Substitutions in a minibinder against a ParB C-terminal domain-containing protein

The target is centromere-binding protein ParB C-terminal domain-containing protein.

Target sequence: MSNHISRRDDVNPRDGEREHGDVTFADPTNKKYPIDSEEHVRAAWSYINKQANADKYDADEVETIKGRIKRAANKYDIEISDDH

Starting minibinder sequence: SKKLRKKLEKFAKSLDDSAQRQPGLAANILENLLMSVMIVLGAPFGENPKPPTDEEARELIAKIRRNLRENPEIFSEEDKRLAQQVIDELKAQ

The two are predicted to dock like this:
């Protein structure tokens, strides 16, 4: 339950796959938030911390996405934090 | 490099504004391109963003051109103008 991200009505996952490739996503259901490199992890973190983007998900889903991004950041040995 | 960065920032903002004005599927396409721009920009969390490699520049140019070709109706005139400026600047690096 807490690991699942629901399919969004406003997304066609094929668009994310076409744009970003067949890569690891923090939201694999919708093919949003690629996290397969340091640059992608940094961009994904910036994007999910924008309220308009976070509002597309339930609070539990946002925490799942953020958790996956943080774990990927640790895998790449990079530091991420709130952007000022 | 500062010139490229400023054009990428303007393009990103223009795409974000366009995505906010449009229905979900069109917005999603714009948001995916926006993410590709942010990746090259180095994301706001980077300490000292590095210029894109030649391969990264070519890939972004190809993505911009593909999106304009396949979905021209979702881009504003400002989006199209900034896209060309970004393409020109990426080629000049």
């Amino acid at each position: 339950m807490s690991n699942h991200i629901s399919r969004r009505d406003d997304v066609n996952p094929r668009d994310g796959e076409r744009e970003h490739g067949d890569v690891t996503f923090a939201d694999p259901t919708n093919k949003k938030y690629p996290i397969d490199s340091e640059e992608h992890v940094r961009a994904a973190w910036s994007y999910i911390n924008k309220q308009a983007n976070a509002d597309k998900y339930d609070a539990d889903e946002v925490e799942t996405i953020k958790g996956r991004i943080k774990r990927a950041a640790n895998k790449y040995d990079i530091e991420i934090s709130d952007d000022h | 490099s500062k010139k490229l960065r400023k054009k990428l920032e303007k393009f990103a903002k223009s795409l974000d504004d366009s995505a906010q004005r449009q229905p979900g599927l069109a917005a999603n396409i714009l948001e995916n391109l926006l993410m590709s721009v942010m990746i090259v920009l180095g994301a706001p969390f980077g300490e000292n963003p590095k210029p894109p490699t030649d391969e990264e520049a070519r890939e972004l140019i190809a993505k911009i051109r593909r999106n304009l070709r396949e979905n021209p109706e979702i881009f504003s005139e400002e989006d199209k103008r900034l896209a060309q400026q970004v393409i020109d600047e990426l080629k000049a690096q």

All structures here are computed, and every effect on binding is estimated from those models rather than measured.

The first candidate makes the binder substitutions Gly24His/Glu31Gln/Leu33Arg, and it scores below the starting design. It adds a ring to a loop, removes a negative charge from helix 2 and turns a hydrophobic side chain on that helix into a positive one. Neither design is placed reliably on the target, so contacts cannot explain the difference. The starting design remains the template, meaning the best design so far, on which each new candidate is built.

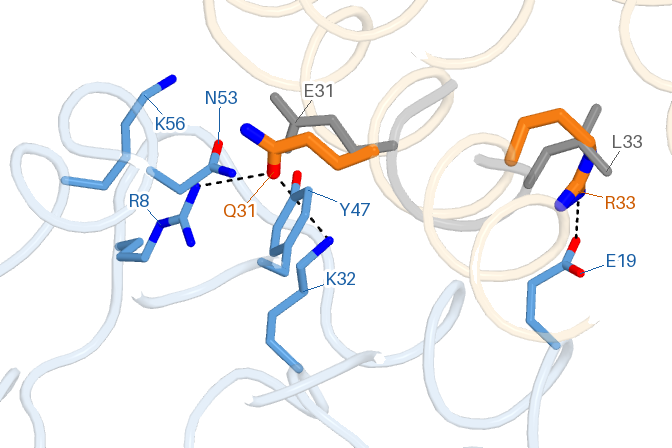
Binder substitutions Glu31Gln/Leu33Arg are shown with target Arg8, Glu19, Lys32, Tyr47 and Lys56, with old side chains in gray, new ones in orange and target residues in blue. Dashes in these pictures mark polar contacts in a single prediction; only those that persist from model to model count as bonds in the text.

With Asp16Arg/Asn32Gln/Met35Trp, predicted affinity falls. A charge is reversed on helix 1, while helix 2 receives a longer amide and a bulky indole in place of flexible methionine. The binding mode stays uncertain, and the template is kept.

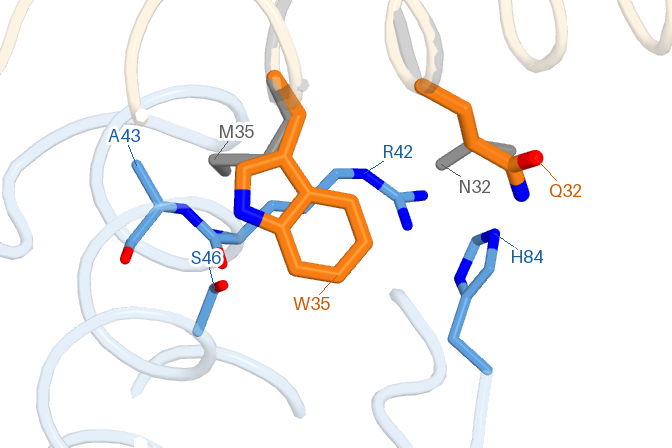
Asn32Gln/Met35Trp is shown with target Arg42, Ala43, Ser46 and His84, with the old binder laid onto the new pose.

Ile29Asn/Glu70Trp also scores below the template. It makes a hydrophobic position on helix 2 polar and an acidic position on helix 3 aromatic, but there is no trustworthy complex in which to interpret either change.

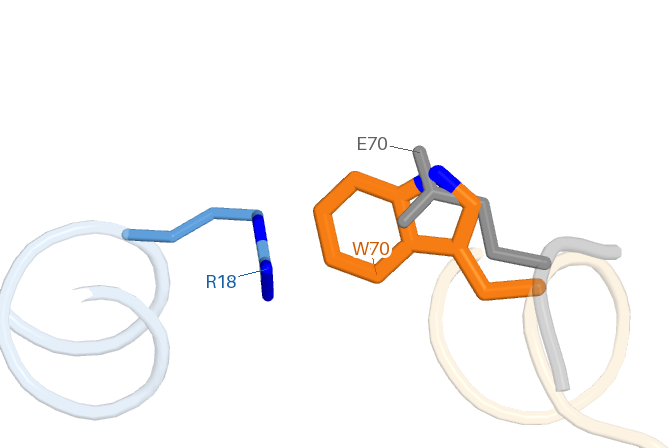
Glu70Trp is shown with target Arg18.

Next comes Leu33Tyr/Ser36Ala/Lys63Glu, which lowers predicted affinity. Helix 2 gains an aromatic ring and loses a serine hydroxyl, and a charge on helix 3 turns negative. The binder still has no well-defined place on the target.

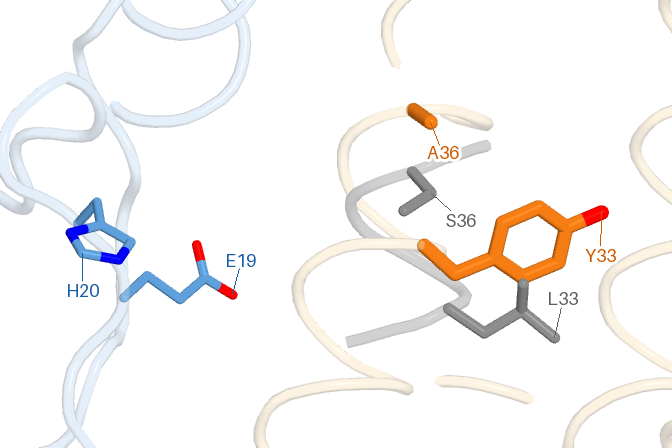
Leu33Tyr/Ser36Ala is shown with target Glu19 and His20.

The candidate Asp16Thr/Leu25Tyr/Glu70Ala scores below the template. It removes two carboxylates and enlarges the side chain at the start of helix 2. With the docking unresolved, the loss cannot be traced to any contact.

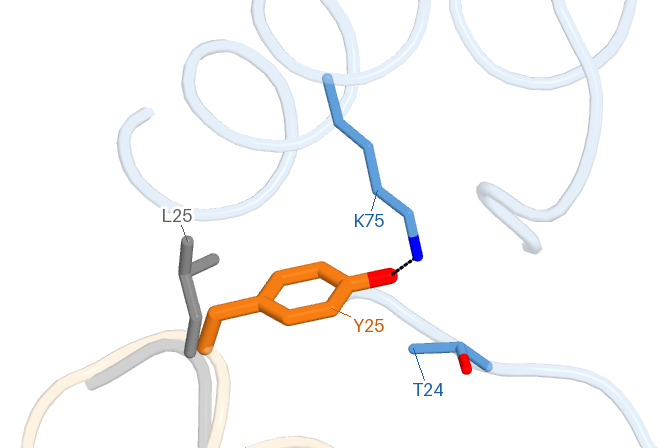
Leu25Tyr is shown with target Thr24 and Lys75, with the old binder laid onto the new pose.

For Leu25Glu/Asn32Gly/Arg66Lys, predicted affinity falls again. Glycine within a helix generally costs stability, which may contribute, but the model is too uncertain to show a cause. The starting design is still the template.

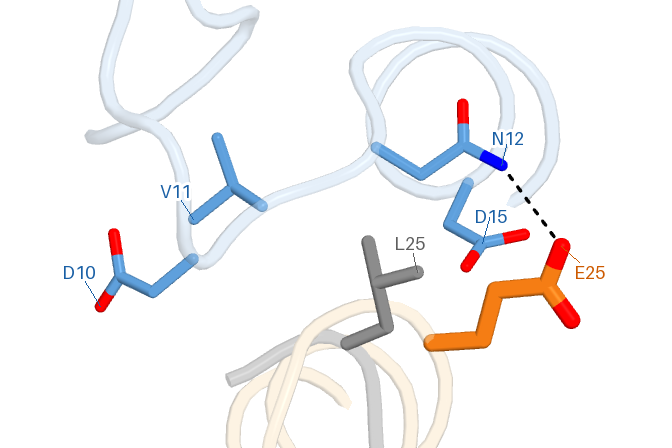
Leu25Glu is shown with target Asp10, Val11, Asn12 and Asp15.

Asn28Asp/Glu56Gln scores above the template, and the binder now has a credible position on the target. Binder Asp28, on helix 2, forms a salt bridge with target Lys32, accepts a hydrogen bond from the backbone of target Asn12 and rests against target Val11. Aspartate has nearly the shape of asparagine but adds a negative charge, which plausibly suits the lysine well enough to offset repulsion from nearby target Asp15. Binder Gln56, on helix 3, only grazes target Glu39. The contacts point toward position 28, although a paired change cannot establish that. Both substitutions enter the template.

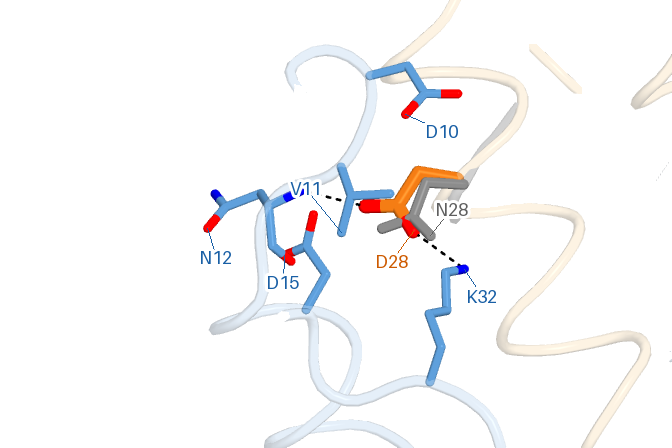
Asn28Asp is shown with target Asp10, Val11, Asn12, Asp15 and Lys32.

On this new template, Ala43Met/Phe45Tyr/Arg66Phe makes predicted affinity fall sharply. Before the change, binder loop residues Ala43 and Phe45 lie against target Arg42, and Phe45 also makes a backbone hydrogen bond with that arginine and touches target Trp45. Binder Arg66 pairs with target Glu19 and leans on target Arg18 despite their shared charge. The candidate no longer docks reliably. Phenylalanine cannot keep the salt bridge, and the larger loop residues may crowd the target, but these effects cannot be separated.

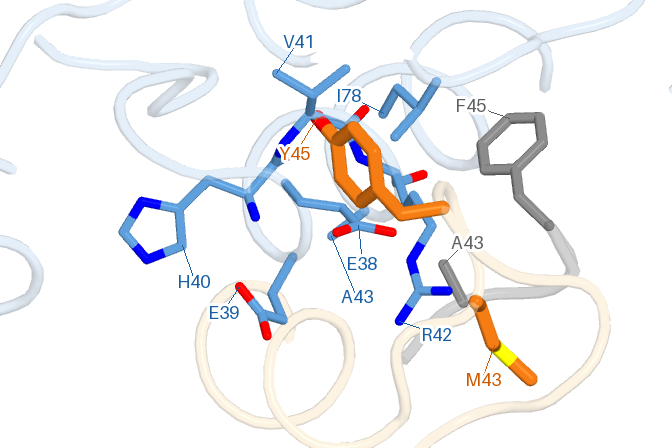
Ala43Met/Phe45Tyr is laid onto the earlier design's pose, with target residues including Glu39, His40, Arg42 and Ala43.

Asp28Asn/Phe45Tyr/Glu70Leu scores far below the template. It removes the charges behind the salt bridges from binder Asp28 to target Lys32 and from binder Glu70 to target Arg18, and the binding mode becomes uncertain. Lost charge pairing is a reasonable explanation. However, Phe45Tyr appears in both this candidate and the previous one, so its added hydroxyl is also a suspect.

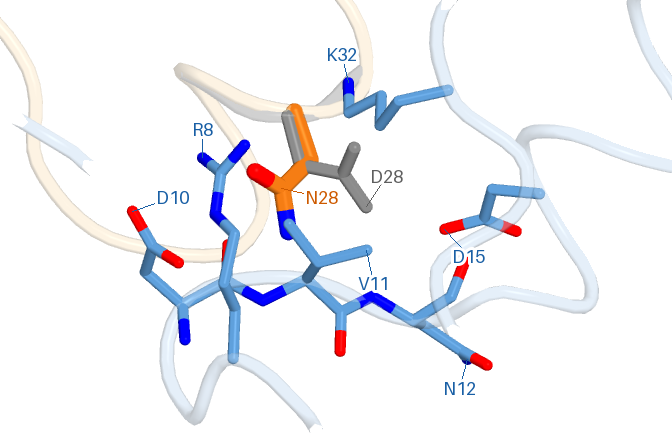
Asp28Asn is laid onto the earlier design's pose, with target Arg8, Val11, Asn12, Asp15 and Lys32.

When Gly24Asn/Leu25Trp/Glu31Ile is introduced, predicted affinity drops steeply. In the template, binder Gly24 brushes target Asp10, binder Leu25 sits against target Val11, and binder Glu31 forms salt bridges with target Lys32 and Lys56 while touching target Tyr47. No dependable complex remains afterward. Isoleucine offers those lysines no countercharge, which seems a likely cost, though the bulky tryptophan or the loss of a flexible glycine may also matter.

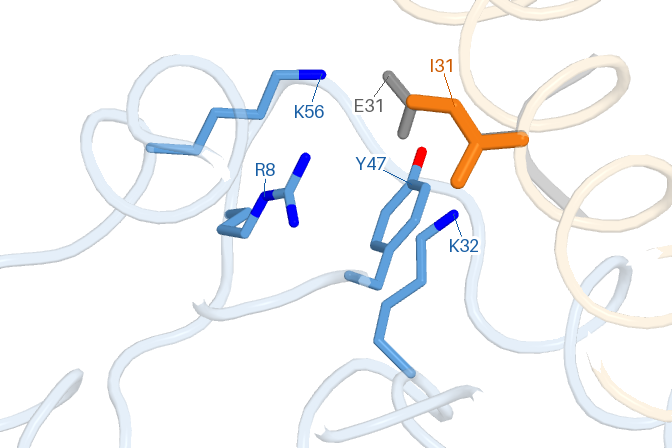
Glu31Ile is laid onto the earlier design's pose, with target Arg8, Lys32, Tyr47 and Lys56.

Leu25Pro, made alone, scores below the template. The leucine's hydrophobic contact with target Val11 gives way to a glancing contact between proline and target Asp10. Elsewhere, binder Glu31 gains a salt bridge with target Arg8, but in this sequence that apparently does not repay the lost packing.

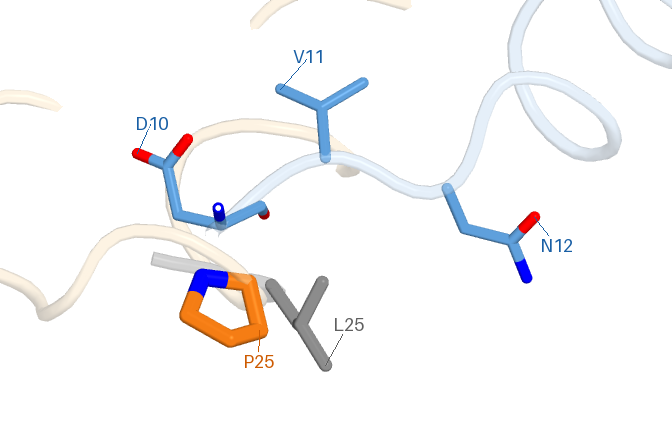
Leu25Pro is shown with target Asp10, Val11 and Asn12.

Met35Gln/Ile39Pro brings a large fall in predicted affinity. In the template, binder Met35 nestles among target His20, Pro34, Ala43 and Tyr47, and binder Ile39, one helical turn along, meets target His40. Glutamine is about as long as methionine, but its polar tip is probably a poor match for these rings and nonpolar groups. Proline this far into a helix also disrupts backbone hydrogen bonding. Either could explain why the binder loses its defined placement, and the template stands.

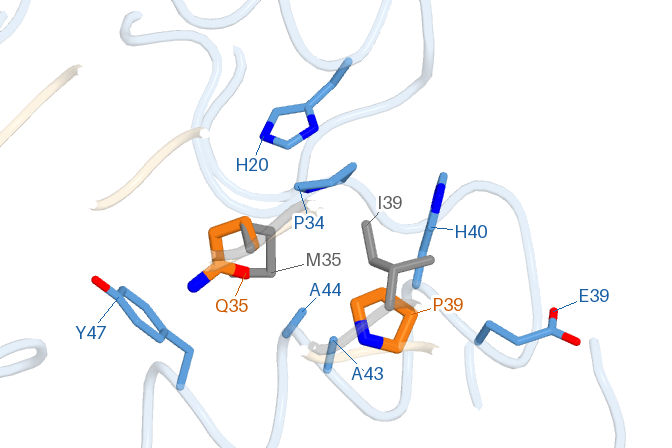
Met35Gln/Ile39Pro is laid onto the earlier design's pose, with target His20, Pro34, His40, Ala43 and Tyr47.

With Asn71His, predicted affinity rises. Binder position 71 lies in the loop after helix 3, and neither side chain makes a lasting contact with the target, so the contacts do not explain the gain. His71 joins Asp28 and Gln56 in the template.

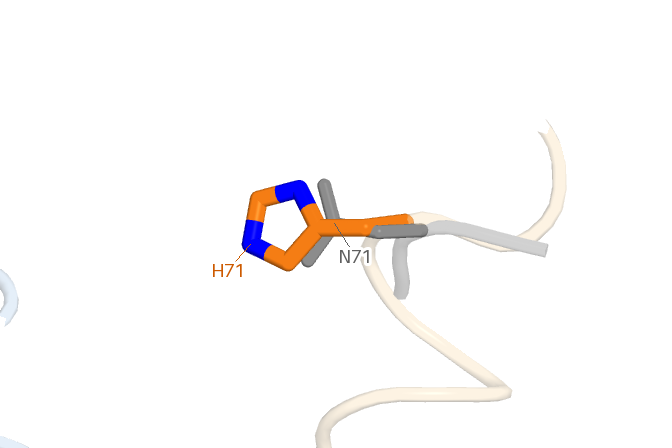
Asn71His is shown with no target residue close enough to be drawn.

Pro23Gly scores far below the updated template. This binder position is in the loop before helix 2 and has no consistent contact with the target in either form. Exchanging the most constrained residue for the most flexible one might loosen the loop, but the interface itself offers no explanation.

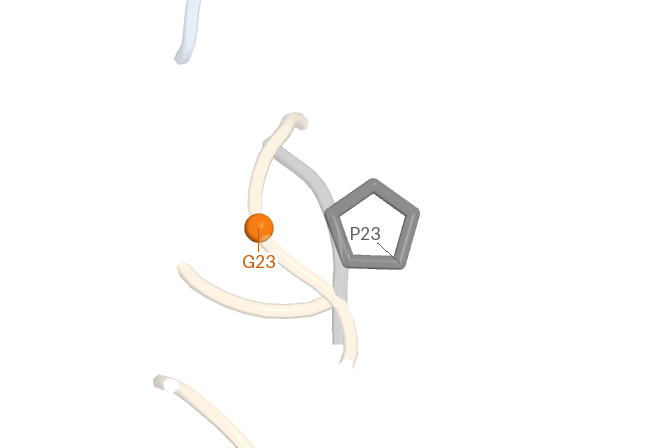
Pro23Gly is shown with no target residue near enough to appear.

Leu25Pro is tried again, now alongside His71, and predicted affinity falls a long way. The template's Leu25 still lies against target Val11, whereas the proline version cannot be placed with confidence. The penalty is larger than before, a reminder that the cost of a substitution depends on the sequence around it.

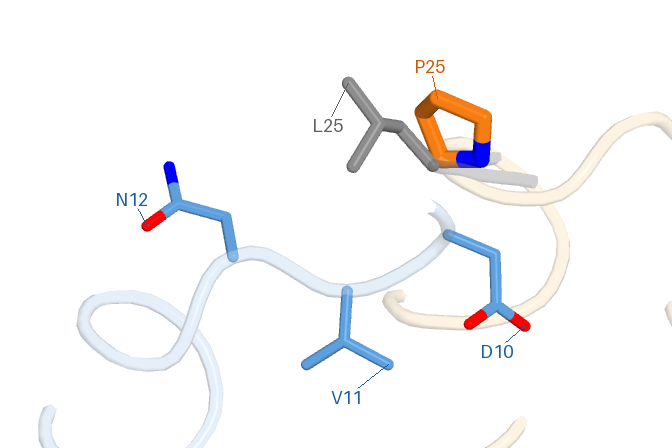
Leu25Pro is shown with target Asp10, Val11 and Asn12.

The single substitution Asp28Asn scores far below the template. Binder Asn28 still touches target Val11, but its link to target Lys32 changes from a salt bridge to a hydrogen bond, and the bond to the target Asn12 backbone disappears. The disturbance spreads along helix 2: binder Glu31 loses its salt bridge with target Lys56, and binder Asn32 its hydrogen bond to target Lys32. Neither relief from the repulsion with target Asp15 nor a new contact between binder Met38 and target Ala43 makes up the difference. This candidate isolates position 28, and since the two side chains are so alike in shape, it suggests that the carboxylate is what matters. Asp28 stays.

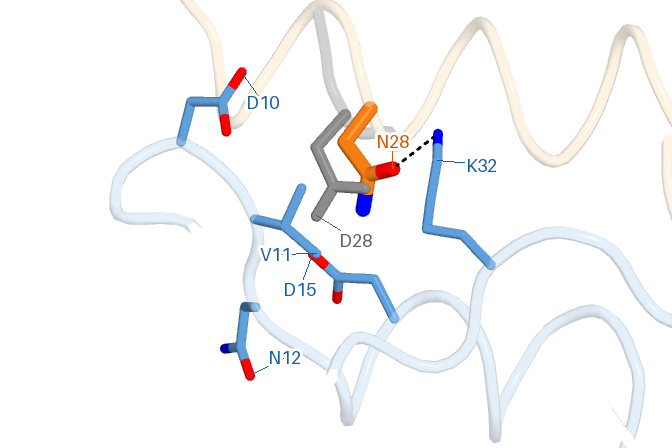
Asp28Asn is shown with target Asp10, Val11, Asn12, Asp15 and Lys32.

Under Leu34Ala/Phe45Pro, predicted affinity falls. Binder Leu34 sits against target Tyr47, which the alanine hardly reaches, and binder Phe45 rests on target Arg42, whereas the proline has no stable target partner. New contacts do appear: binder Asp16 hydrogen-bonds to target Tyr47, binder Asn32 does so to target Asp15, and binder Met35 reaches target Tyr33. The lost packing may outweigh these gains, though the cost cannot be assigned to one substitution. Neither is carried forward.

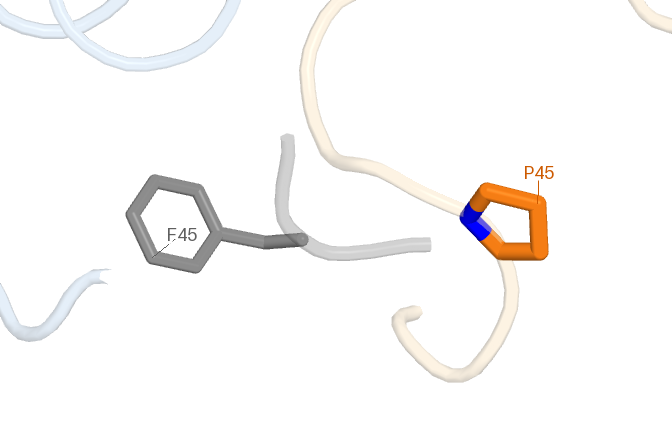
Phe45Pro is shown with the old binder laid onto the new pose and no target residue close enough to be drawn.

Leu25Glu scores below the template. The binder gives up leucine's contact with target Val11 for a carboxylate that only skims target Asp10, itself acidic. Binder Glu31 gains a salt bridge with target Arg8, and backbone hydrogen bonds form between binder Asp28 and target Lys32 and between binder Asn32 and target His20. Added polar contacts evidently do not guarantee a better prediction, and the template is unchanged.

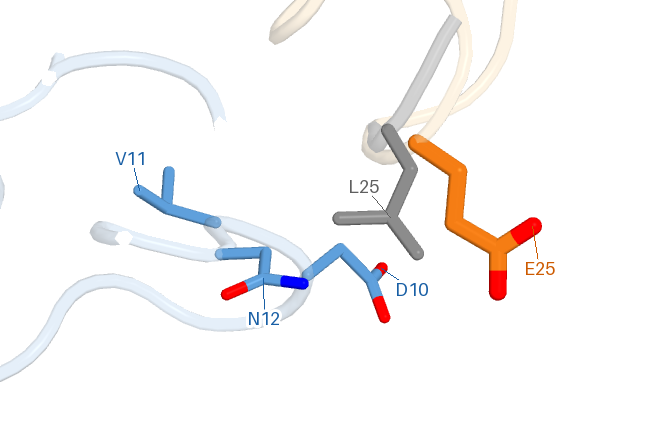
Leu25Glu is shown with target Asp10, Val11 and Asn12.

Pro23Gly/Leu25Pro/Leu34Ala raises predicted affinity and becomes the template. Binder Gly23, like the proline it replaces, has no persistent target contact, and binder Pro25 trades packing against target Val11 for a light touch on target Asp10. Binder Ala34 keeps contact with target Tyr47. That tyrosine loses its contact with binder Met38 but gains both packing and a hydrogen bond from binder Asp16, while binder Asp28 adds a backbone hydrogen bond with target Lys32.

Pro23Gly and Leu25Pro each score far below the same template when made alone, so the effects are not additive. Both candidates containing Ala34 gain the bond from binder Asp16 to target Tyr47, which suggests that the smaller side chain lets helix 1 reach the ring. Glycine may also give the loop the freedom to accommodate a proline at the start of helix 2. These are inferences, and the gain belongs to the combination.

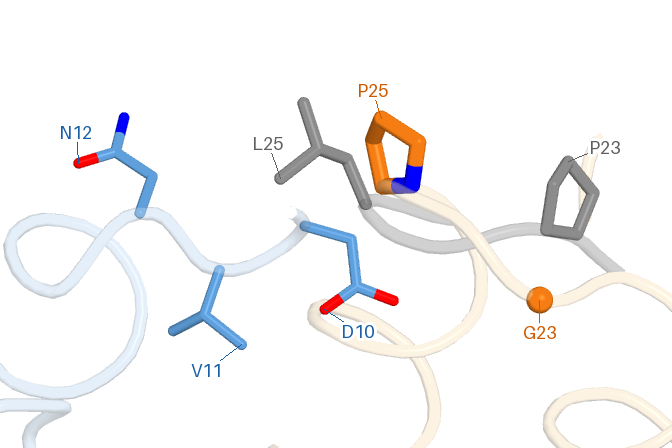
Pro23Gly/Leu25Pro is shown with target Asp10, Val11 and Asn12.

This candidate is the best design overall. It carries Pro23Gly/Leu25Pro/Asn28Asp/Leu34Ala/Glu56Gln/Asn71His, scores far above the starting design and has a confidently predicted interface.

Final sequence: SKKLRKKLEKFAKSLDDSAQRQGGPAADILENLAMSVMIVLGAPFGENPKPPTDEQARELIAKIRRNLREHPEIFSEEDKRLAQQVIDELKAQ

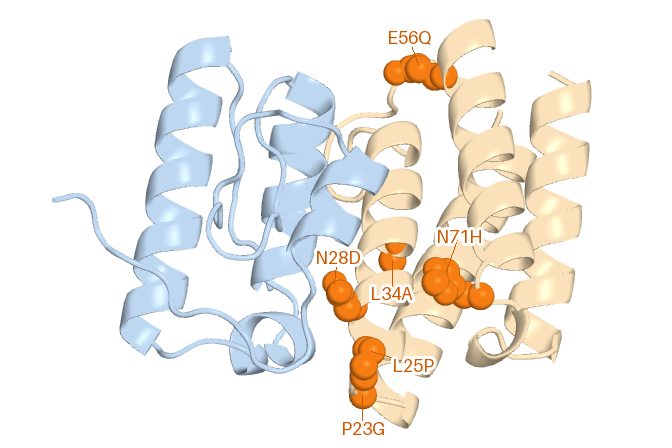
The whole final complex is shown with the target in pale blue, the binder in pale orange and the side chains that differ from the start as orange spheres.

Against this target, the predictions favor a binder whose helix 2 presents acidic side chains to a basic patch. The clearest case is aspartate at binder position 28, which pairs with target Lys32 and bonds to the target Asn12 backbone. Binder Glu31 extends this network to target Arg8, Lys32 and Lys56. Farther along the helix, the models favor nonpolar packing, with binder Met35 among target His20, Tyr33, Pro34, Ala43 and Tyr47, and binder Ile39 against target His40. In the following loop, binder Ala43 and Pro44 cover target Arg42 and Ser46.

Polar side chains surround this center. Binder Asp16 engages target Tyr47 and Lys50, with a small residue at binder position 34 favored in the company of Gly23 and Pro25. Target Glu19 is held by binder Asn32, Ser36, Lys63, Arg66 and Asn67, and target Arg18 pairs with binder Glu70. Apart from Asp28, support for these contacts comes from the modelled structures and from grouped substitutions, so it is less direct.

The predictions disfavor neutralizing binder Asp28, along with combinations that remove the charge at binder positions 31, 66 or 70, put glutamine at 35 with proline at 39, or replace Phe45. They also disfavor the lone substitutions tried at binder positions 23 and 25, where glycine and proline improve the prediction only when introduced together with Ala34.